Fitting an antibody to acyl carrier protein

One glutamate stands out on the helical surface of acyl carrier protein, our target, because both chains of the starting antibody Fv form hydrogen bonds to it. Around it lie further acidic side chains and some nonpolar ones.

Target sequence: MTEQQILDKVQSIVSEQLGVERSQISPNASFTHDLGADSLDNVELVMAMEEEFDLEIPDSAAEQITTIQQAVDYILQHKKSLSQNNLSQNN

Starting Fv: VH: QVQLVQSGAEVKKPGASVKVSCKASGYTFTSYYMHWVRQAPGQGLEWMGYILPKLGLAKYAQNFQDRVTMTRDTSISTAYMELSRLRSDDTAVYYCARPLGRTYLYAALDYWGQGTTVTVSS VL: DIVMSQSPSSLSASVGDRVTITCKSSQSIYSIVTEKDLLAWYQQKPGKSPKLLIYWASTRASGVPDRFSGSGSGTDFTLTISSLQPEDFATYYCQQGTKVSTFGQGTKLEIK

Predicted complex (target, then binder):
Amino acid sequence: MTEQQILDKVQSIVSEQLGVERSQISPNASFTHDLGADSLDNVELVMAMEEEFDLEIPDSAAEQITTIQQAVDYILQHKKSLSQNNLSQNN
Amino acid sequence: QVQLVQSGAEVKKPGASVKVSCKASGYTFTSYYMHWVRQAPGQGLEWMGYILPKLGLAKYAQNFQDRVTMTRDTSISTAYMELSRLRSDDTAVYYCARPLGRTYLYAALDYWGQGTTVTVSS
Amino acid sequence: DIVMSQSPSSLSASVGDRVTITCKSSQSIYSIVTEKDLLAWYQQKPGKSPKLLIYWASTRASGVPDRFSGSGSGTDFTLTISSLQPEDFATYYCQQGTKVSTFGQGTKLEIK
């Protein structure tokens, strides 16, 4: 996946879970400050990103992810390969 | 493999409470919501709510909001549903169920417990 | 809450028949993340736990025979059994899987 594809997917997750318009979800937007996420929202957003991108986000890393671009950067750096149609695997 | 094993059948009097347990195995318990669904004799499926075990936070269907409490013990991978002020129309089979995936996007309930029969009679 | 309405409430059919069960939601259950409708179908036989057949409106769950198919979008959904088998005698439920979930009232399928 490209950075733009990851960004588009993260924006869709945030828009749907927080009930905010995509136009409000800039890469620099803070989940808490700009988008109104509380601590529960943040946990649910992390869970959604883990499932959608088939990766693990440890709590310590999740605490460092406060903006949209930070989430995108983490996913770019740590994502598993998504080219092999294994996107729906659960554990 | 994923298994959900529920506590045994219960007989209760009106006004009492019942607490049904659901022990999970074969997956990371804290990563998935746990849902509770009941079915009265001859009736359809009725969603009661869910718990997110990592936080212990639950969401209840409106009809149960004032009588149901969902909890968990992460050290033994067990979810609990407690229903208070029981009435005869609470007689049902109570199921725990885990969704297919970790979020609402994959919320279809793929793994079900065997069910716990709760009978409320005087 | 999103109301899920199933039709018919019951039906009788013969082995080999094509059977269609419908489900309507009171509002859209579409996800922009998956680009799928969050609609599931379940089969339940007497005395047994429900079994997931279909999720995302049209995706067959693992191990489900290919005679079961789901279709529809928006608010109107259909479960089809292309050639009814004796083991398909059961009650079928639709479910919307947004954050507050709800089930349809069920469709009892009796084999003549």
């Amino acid at each position: 996946m490209t950075e733009q594809q990851i960004l588009d997917k993260v924006q869709s997750i945030v828009s749907e879970q927080l009930g905010v318009e995509r136009s409000q979800i800039s890469p620099n937007a803070s989940f808490t400050h700009d988008l109104g996420a509380d601590s529960l929202d943040n946990v649910e957003l992390v869970m959604a990103m883990e499932e959608e991108f088939d990766l693990e986000i440890p709590d310590s890393a999740a605490e460092q992810i406060t903006t949209i671009q930070q989430a995108v950067d983490y996913i770019l750096q740590h994502k598993k390969s998504l080219s092999q149609n294994n996107l729906s695997q659960n554990n | 493999q994923v298994q959900l094993v529920q506590s045994g059948a219960e007989v209760k009097k009106p006004g009492a409470s019942v607490k049904v347990s659901c022990k999970a195995s074969g997956y990371t318990f804290t990563s998935y919501y746990m849902h509770w669904v009941r079915q009265a004799p001859g009736q359809g499926l009725e969603w009661m709510g869910y718990i997110l075990p990592k936080l212990g936070l639950a969401k209840y269907a409106q009809n149960f909001q004032d009588r149901v409490t969902m909890t968990r013990d992460t050290s033994i991978s067990t979810a609990y549903m407690e229903l208070s002020r029981l009435r005869s129309d609470d007689t049902a089979v109570y199921y725990c169920a885990r969704p297919l995936g970790r979020t609402y996007l994959y919320a279809a309930l793929d793994y079900w417990g065997q069910g716990t029969t709760v009978t409320v009679s005087s | 809450d999103i109301v899920m309405s199933q039709s018919p409430s019951s039906l009788s059919a013969s082995v080999g028949d094509r059977v269609t069960i419908t489900c309507k939601s009171s509002q859209s259950i579409y996800s922009i993340v998956t680009e799928k409708d969050l609609l599931a179908w379940y089969q339940q036989k007497p005395g047994k736990s429900p079994k997931l057949l279909i999720y995302w409106a049209s995706t067959r769950a693992s191990g489900v025979p290919d005679r079961f198919s789901g279709s529809g979008s928006g608010t109107d959904f259909t479960l089809t059994i292309s050639s009814l088998q004796p083991e398909d005698f059961a009650t079928y439920y639709c479910q919307q899987g947004t954050k507050v979930s709800t089930f349809g009232q069920g469709t009892k399928l009796e084999i003549k």

All structures and effects on binding here come from computer prediction, and none is measured. Binder residues are marked heavy or light and numbered sequentially along each chain, so the numbers follow no antibody scheme. The glutamate is target Glu16. Each mutant is made from the best design so far, the incumbent, and compared with it.

What do heavy p.Tyr104Phe and p.Tyr106Asn do together in CDR-H3?

Prediction: Modelled binding is about the same, and the starting design stays. Without its hydroxyl, heavy residue 104 gives up target Glu16 and lies against target Gln17, Glu44 and Ala48. Heavy Asn106 loses the tyrosine's contact with target Glu51. The new packing may offset these losses.

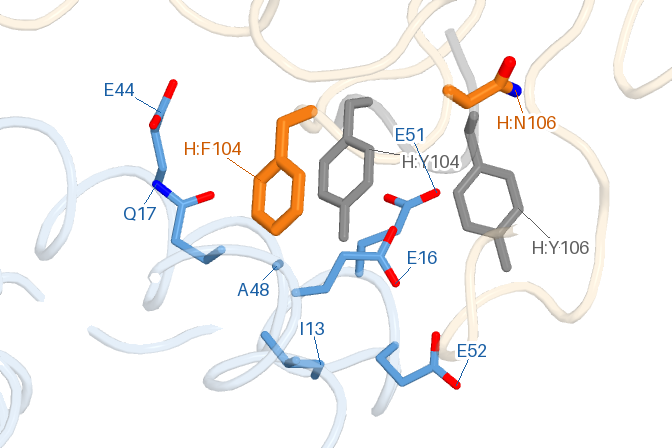
Heavy p.Tyr104Phe and p.Tyr106Asn, with old side chains gray, new ones orange and target residues, including Glu16, Gln17 and Glu51, blue. Here and below, any dashes link polar atoms that lie close in one sampled model; the text follows the consensus of the predictions, so the two can differ.

Does heavy p.Leu100His, earlier in that loop, matter?

Prediction: The change is computed to be neutral and is not kept. Neither side chain has a lasting hold on the target. Heavy Thr103 lets go of target Met47, and heavy Tyr104 of target Glu16, at no evident cost.

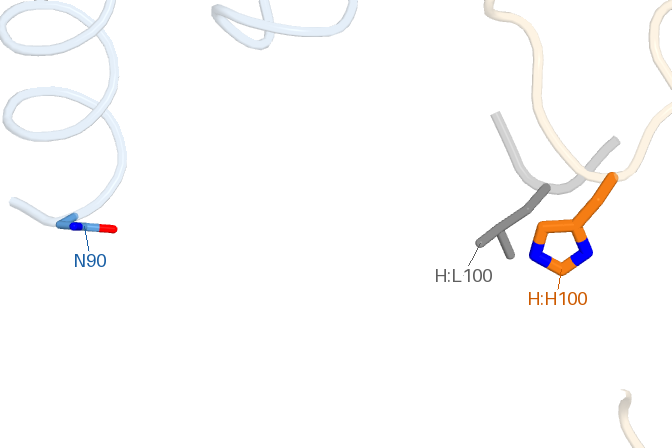
Heavy p.Leu100His, shown with target Asn90.

How does heavy p.Gly101Asn fare with light p.Val33Tyr?

Prediction: The pair is predicted to weaken binding greatly and is discarded. In the incumbent, heavy Gly101 only grazes target Glu51, while light Val33 in CDR-L1 nestles among target Ser12, Ile13, Glu16 and Glu52. The mutant cannot be placed reliably, so its contacts are unknown. Tyrosine may be too large for the valine's niche, though either change could be responsible.

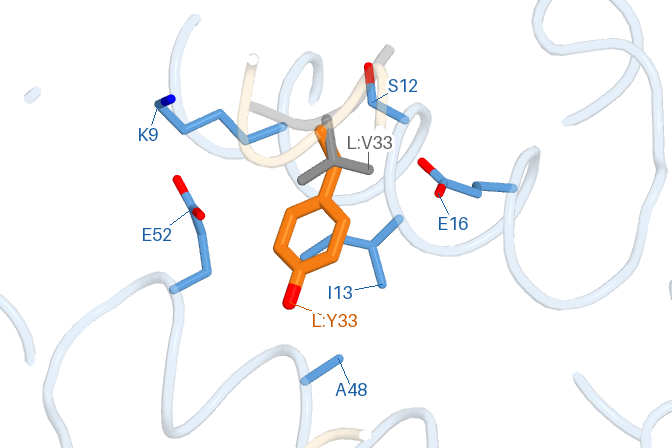
Light p.Val33Tyr with target Ser12, Ile13, Glu16 and Glu52.

What follows from heavy p.Tyr27Phe in CDR-H1?

Prediction: The mutant is level with the incumbent by the score and is set aside. Neither ring engages the target steadily, so the hydroxyl probably has little to do at the interface.

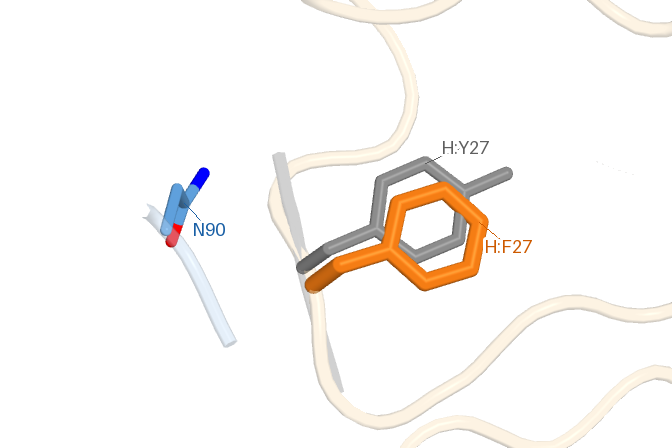
Heavy p.Tyr27Phe with target Asn90, the old binder overlaid on the new pose.

What if heavy p.Gly101His is made alone?

Prediction: The modelled interaction is essentially unchanged, and the incumbent stays. Histidine, like glycine, merely brushes target Glu51. This position apparently has room for a side chain, which shifts suspicion for the earlier loss toward light Tyr33.

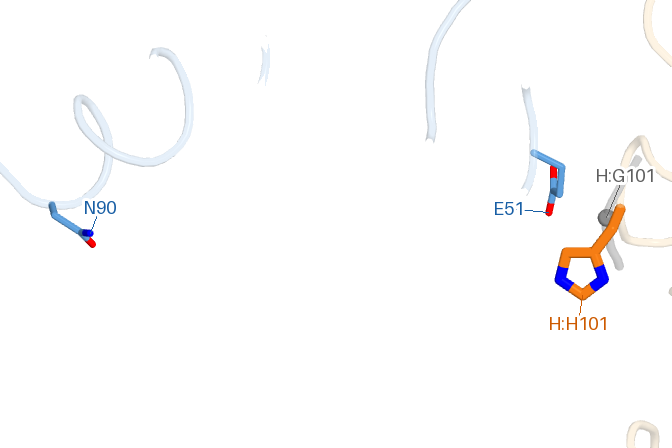
Heavy p.Gly101His with target Glu51 and Asn90.

Does heavy p.Leu100Ile make a difference?

Prediction: It is expected to bind about as well and is not retained. Moving the branch of this nonpolar side chain creates no stable target contact. As with histidine, the position seems to lie outside the working interface.

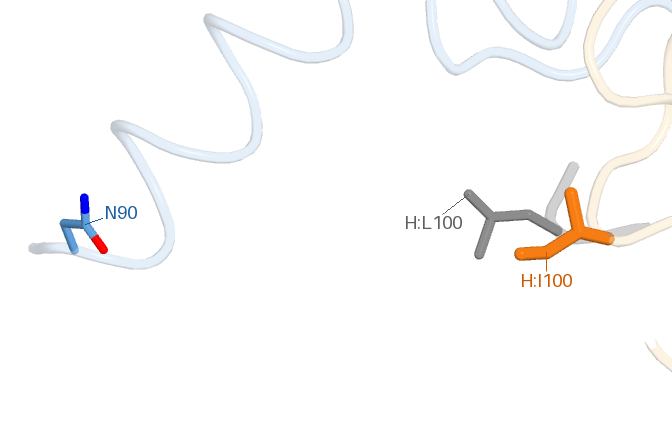
Heavy p.Leu100Ile, shown with target Asn90.

What comes of heavy p.Gly101Val plus light p.Val33Thr?

Prediction: The combination is computed to be strongly unfavorable and is dropped. Heavy Val101 finds no steady partner. Light Thr33 hydrogen-bonds to target Glu16 and still meets Ile13, but loses the valine's packing against target Ser12, Glu16 and Glu52. Threonine is close to valine in size, so polarity may be the problem, although the heavy change could contribute.

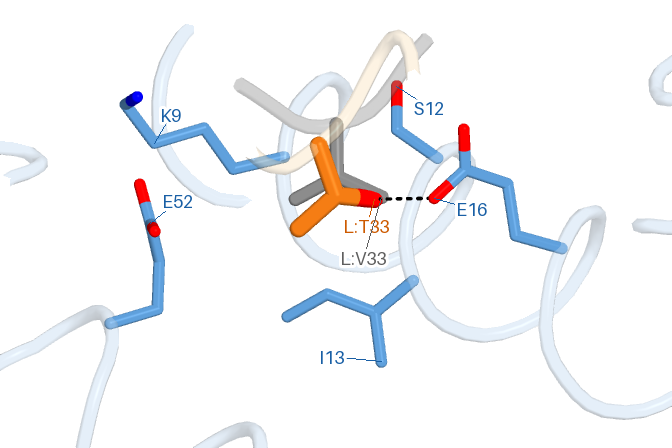
Light p.Val33Thr with target Ser12, Ile13, Glu16 and Glu52.

How does light p.Thr98Leu in CDR-L3 affect the complex?

Prediction: It is predicted to strengthen binding, and this mutant becomes the incumbent. Threonine has no regular target contact, whereas the longer leucine rests against target Glu16. A glutamate has nonpolar carbons beneath its charge, and covering them plausibly helps. Elsewhere, heavy Leu57 gains target Ser39 and heavy Lys59 gains target Leu40, while light Lys99 loses its salt bridge to target Glu44.

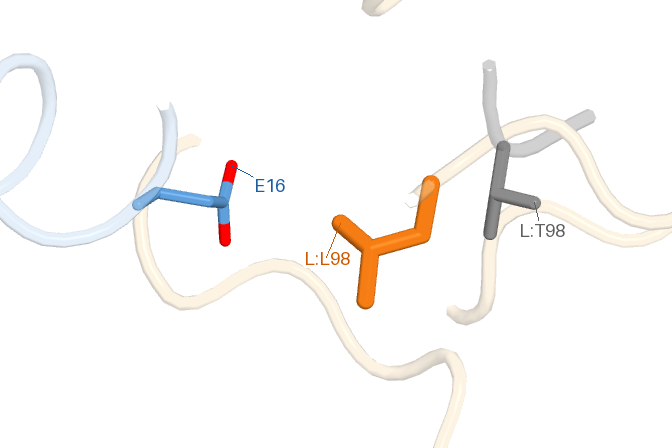
Light p.Thr98Leu with target Glu16.

What happens with light p.Ser31Arg and p.Ile32Leu in CDR-L1?

Prediction: The modelled interaction gets much weaker, so neither is kept. Light Arg31 replaces the serine's hydrogen bond to target Glu16 with a salt bridge, and light Leu32 loses the isoleucine's contact with target Ser12. Meanwhile heavy Tyr104, light Val33 and light Leu98 all stop packing against target Glu16. The bulky arginine may displace its neighbors, costing more than the charge pair returns.

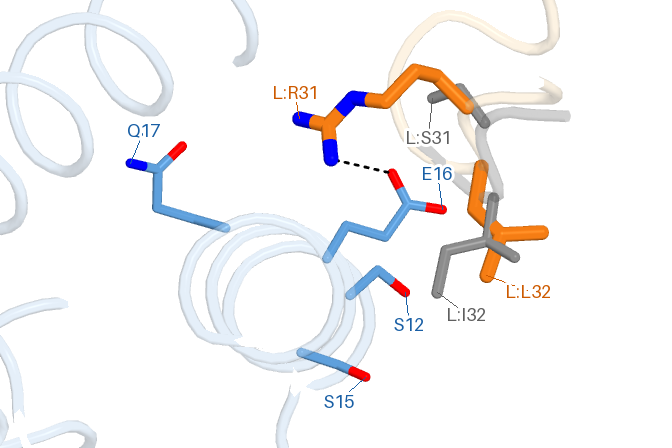
Light p.Ser31Arg and p.Ile32Leu with target Ser12, Ser15, Glu16 and Gln17.

What is the effect of heavy p.Thr103Tyr in CDR-H3?

Prediction: This mutant is predicted to bind far worse and is rejected. The ring keeps the threonine's partners, target Met47 and Glu51, and adds Ala48. However, heavy Tyr104 parts from target Glu16 and light Val33 from target Ser12. Neutral mutants also lose that heavy Tyr104 contact, so the contacts explain the drop only partly; crowding by the ring is a reasonable guess.

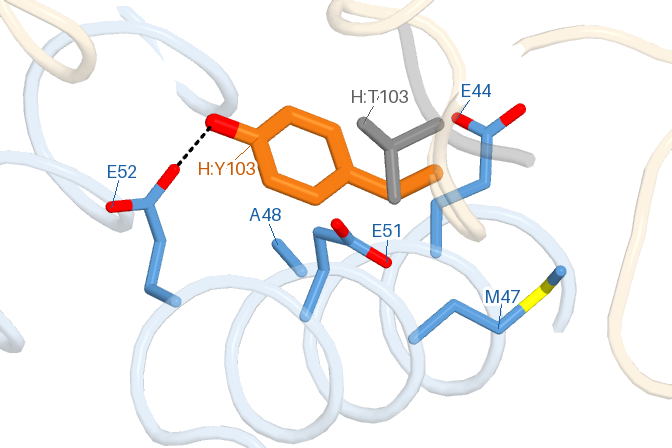
Heavy p.Thr103Tyr with target Met47, Ala48 and Glu51.

Where does heavy p.Ser31Thr with light p.Ile32Leu lead?

Prediction: Computed binding hardly moves, and the incumbent remains. Heavy residue 31 only skims target Met47 in either form. Light Leu32 loses packing against target Ser12 and Glu16 but keeps the backbone hydrogen bond to the latter. Since this leucine is tolerated here, light Arg31 is the likelier cause of the earlier pair's decline.

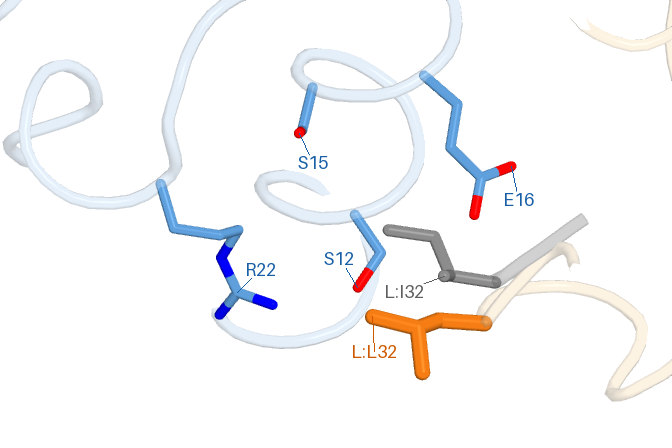
Light p.Ile32Leu with target Ser12, Ser15 and Glu16.

What does light p.Val33Gly do on its own?

Prediction: It is far inferior by the score, and valine stays. With no side chain, the residue leaves target Ser12 and Ile13 and scarcely reaches target Glu16 and Glu52. This single change isolates the position and suggests that filling the niche matters. A new salt bridge from heavy Lys59 to target Glu44 does not make up the difference.

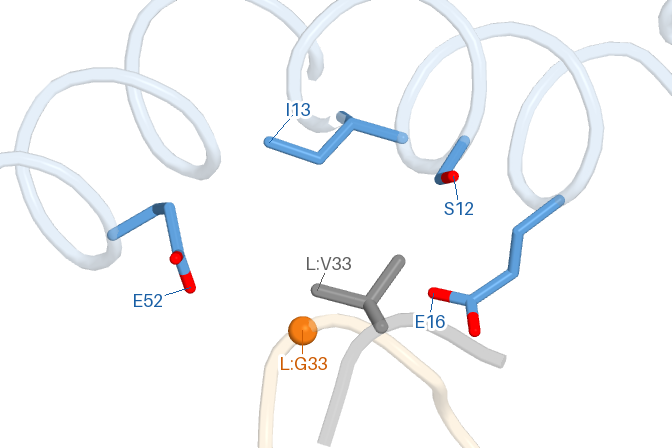
Light p.Val33Gly with target Ser12, Ile13, Glu16 and Glu52.

How is heavy p.Leu105Asp received in CDR-H3?

Prediction: The change is computed to be unfavorable and is left behind. Leucine lightly touches target Glu16 and Glu52, but aspartate holds neither, and heavy Tyr106 slips off target Glu51. Repulsion between the new carboxylate and these glutamates is a likely reason.

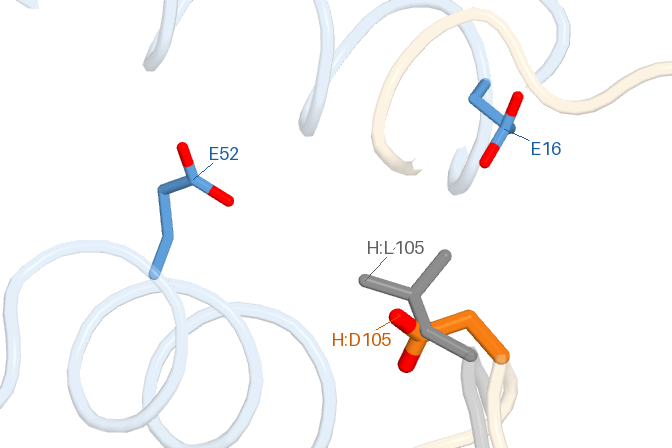
Heavy p.Leu105Asp with target Glu16 and Glu52.

And heavy p.Tyr106Lys, next door?

Prediction: Binding is predicted to stay about level, so tyrosine remains. Despite its opposite charge, lysine makes only glancing contact with target Glu51, where the ring packs in the incumbent. Heavy Arg102 and Thr103 gain hydrogen bonds to that glutamate, perhaps compensating.

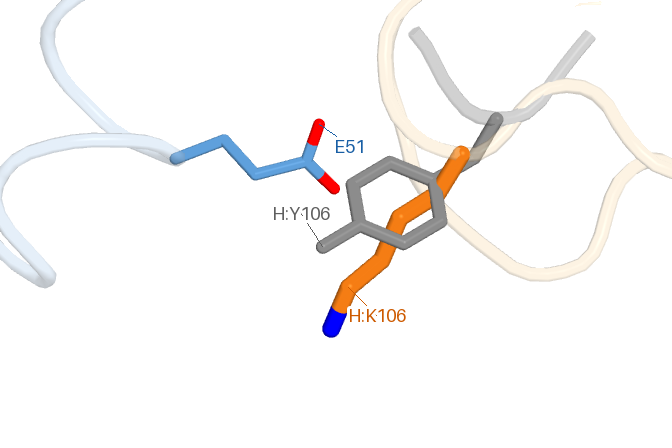
Heavy p.Tyr106Lys with target Glu51.

What results from light p.Val33His?

Prediction: It is predicted to weaken binding sharply and is not adopted. Histidine keeps target Ile13 and Glu52 and makes a backbone hydrogen bond to target Glu16, but loses the valine's packing against target Ser12 and Glu16. Taken with tyrosine, threonine and glycine, this suggests a niche suited to a compact, nonpolar side chain.

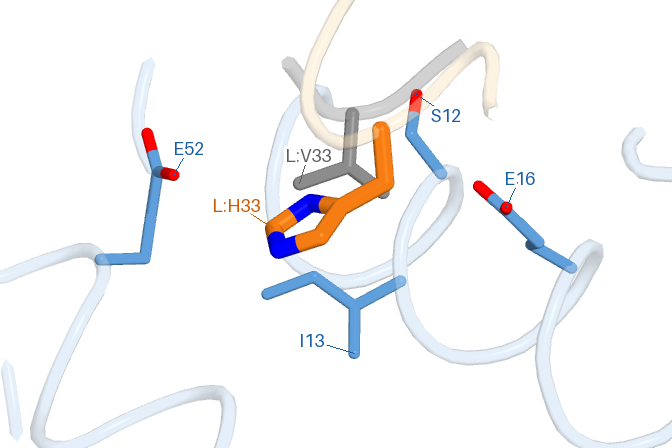
Light p.Val33His with target Ser12, Ile13, Glu16 and Glu52.

How do heavy p.Tyr33Thr and light p.Ile32Asp combine?

Prediction: The pair is computed to be roughly neutral and is not carried forward. Heavy Thr33 in CDR-H1 loses the tyrosine's hydrogen bond to target Glu44 and its packing against target Glu44 and Met47, though heavy Tyr50 now lies against that glutamate. Light Asp32 brings a like charge near target Glu16 yet keeps the backbone hydrogen bond. That bond needs no particular side chain, which may explain the position's tolerance.

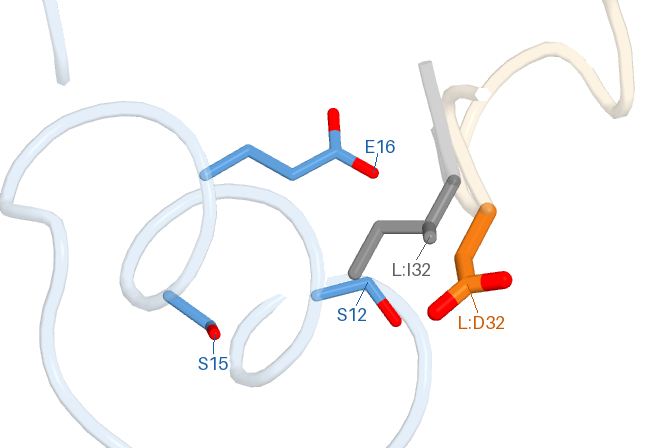
Light p.Ile32Asp with target Ser12, Ser15 and Glu16.

What about heavy p.Pro53Ile in CDR-H2 together with heavy p.Tyr104Trp?

Prediction: The modelled interaction gets stronger, and both changes enter the incumbent. Heavy Trp104 keeps the tyrosine's hydrogen bond to target Glu16 and its packing against target Glu16 and Gln17, and its larger ring also reaches target Ala48. Heavy Arg102 and Thr103 gain hydrogen bonds to target Glu51. Heavy residue 53 has no persistent target contact before or after, but replacing proline could alter its loop, so the credit cannot be assigned.

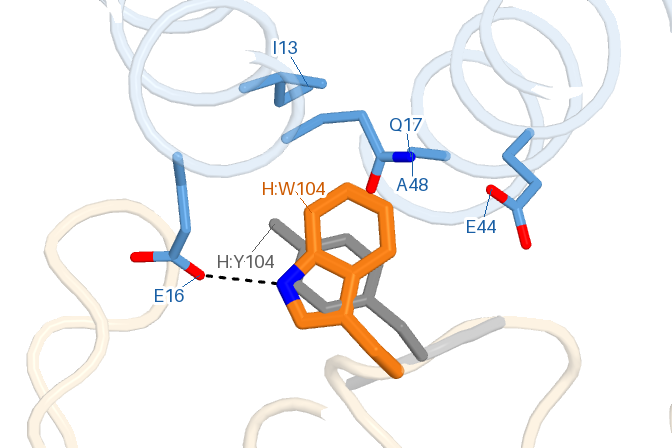
Heavy p.Tyr104Trp with target Glu16, Gln17 and Ala48.

What happens when heavy p.Trp104Tyr accompanies heavy p.Leu105Phe?

Prediction: The mutant is predicted to bind worse, and the incumbent stands. Heavy Tyr104 hydrogen-bonds to target Gln17 but lacks the tryptophan's contacts with target Glu16 and Ala48. Heavy Phe105 lies against target Ala48 and Glu51, whereas leucine meets target Glu52. The salt bridge from heavy Lys54 to target Asp59 also goes. Either ring change could account for the loss.

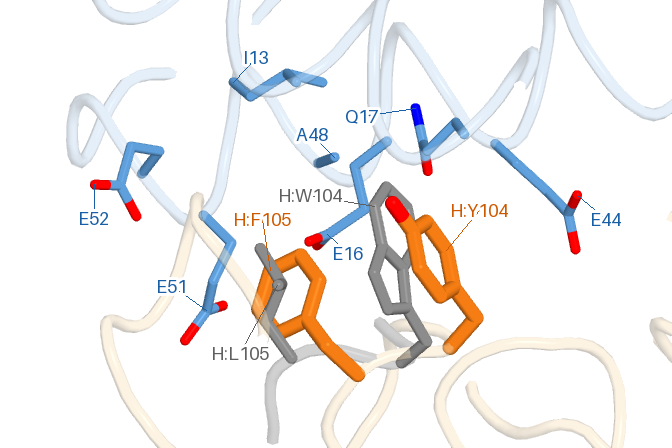
Heavy p.Trp104Tyr and p.Leu105Phe with target Glu16, Gln17, Ala48, Glu51 and Glu52.

The best design overall carries light p.Thr98Leu, heavy p.Pro53Ile and heavy p.Tyr104Trp. It is predicted to bind better than the start, with moderate confidence in the modelled interface.

Its sequence: VH: QVQLVQSGAEVKKPGASVKVSCKASGYTFTSYYMHWVRQAPGQGLEWMGYILIKLGLAKYAQNFQDRVTMTRDTSISTAYMELSRLRSDDTAVYYCARPLGRTWLYAALDYWGQGTTVTVSS VL: DIVMSQSPSSLSASVGDRVTITCKSSQSIYSIVTEKDLLAWYQQKPGKSPKLLIYWASTRASGVPDRFSGSGSGTDFTLTISSLQPEDFATYYCQQGLKVSTFGQGTKLEIK

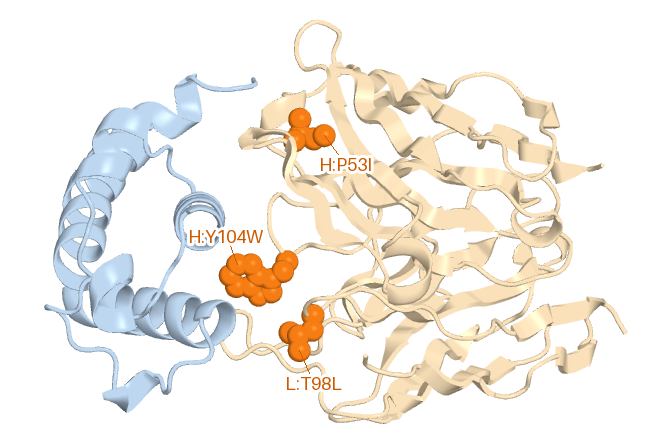
The whole final complex, with the target pale blue, the binder pale orange and side chains that differ from the start as orange spheres.

The predictions favor a binder that surrounds target Glu16 with close packing and uncharged hydrogen-bond donors: light Ser31, the backbone of light residue 32, and an aromatic at heavy 104, tryptophan in the best design. The clearest preference is for compact, nonpolar valine at light 33, among target Ser12, Ile13, Glu16 and Glu52. Leucine is favored at light 98, although its contact with target Glu16 does not persist in the final model.

Across the site, they favor small threonine at heavy 103, against target Met47, Ala48 and Glu51, and leucine at heavy 105. Heavy Leu52, Leu55 and Leu57 cover the nonpolar patch of target Leu40, Val43 and Met47, while heavy Lys54 and Arg102 pair with target Asp59 and Glu50, respectively, though no mutant tests these residues. Heavy 27, 31, 33, 100, 101 and 106 and light 32 each accept at least one substitution.

The predictions argue against shrinking, enlarging or adding polarity to light Val33, against a large ring at heavy 103 or an acid at heavy 105, and probably against arginine at light 31. Acidic as this surface is, neither mutant that adds a lysine or arginine improves modelled binding, and a close fit appears to count for more.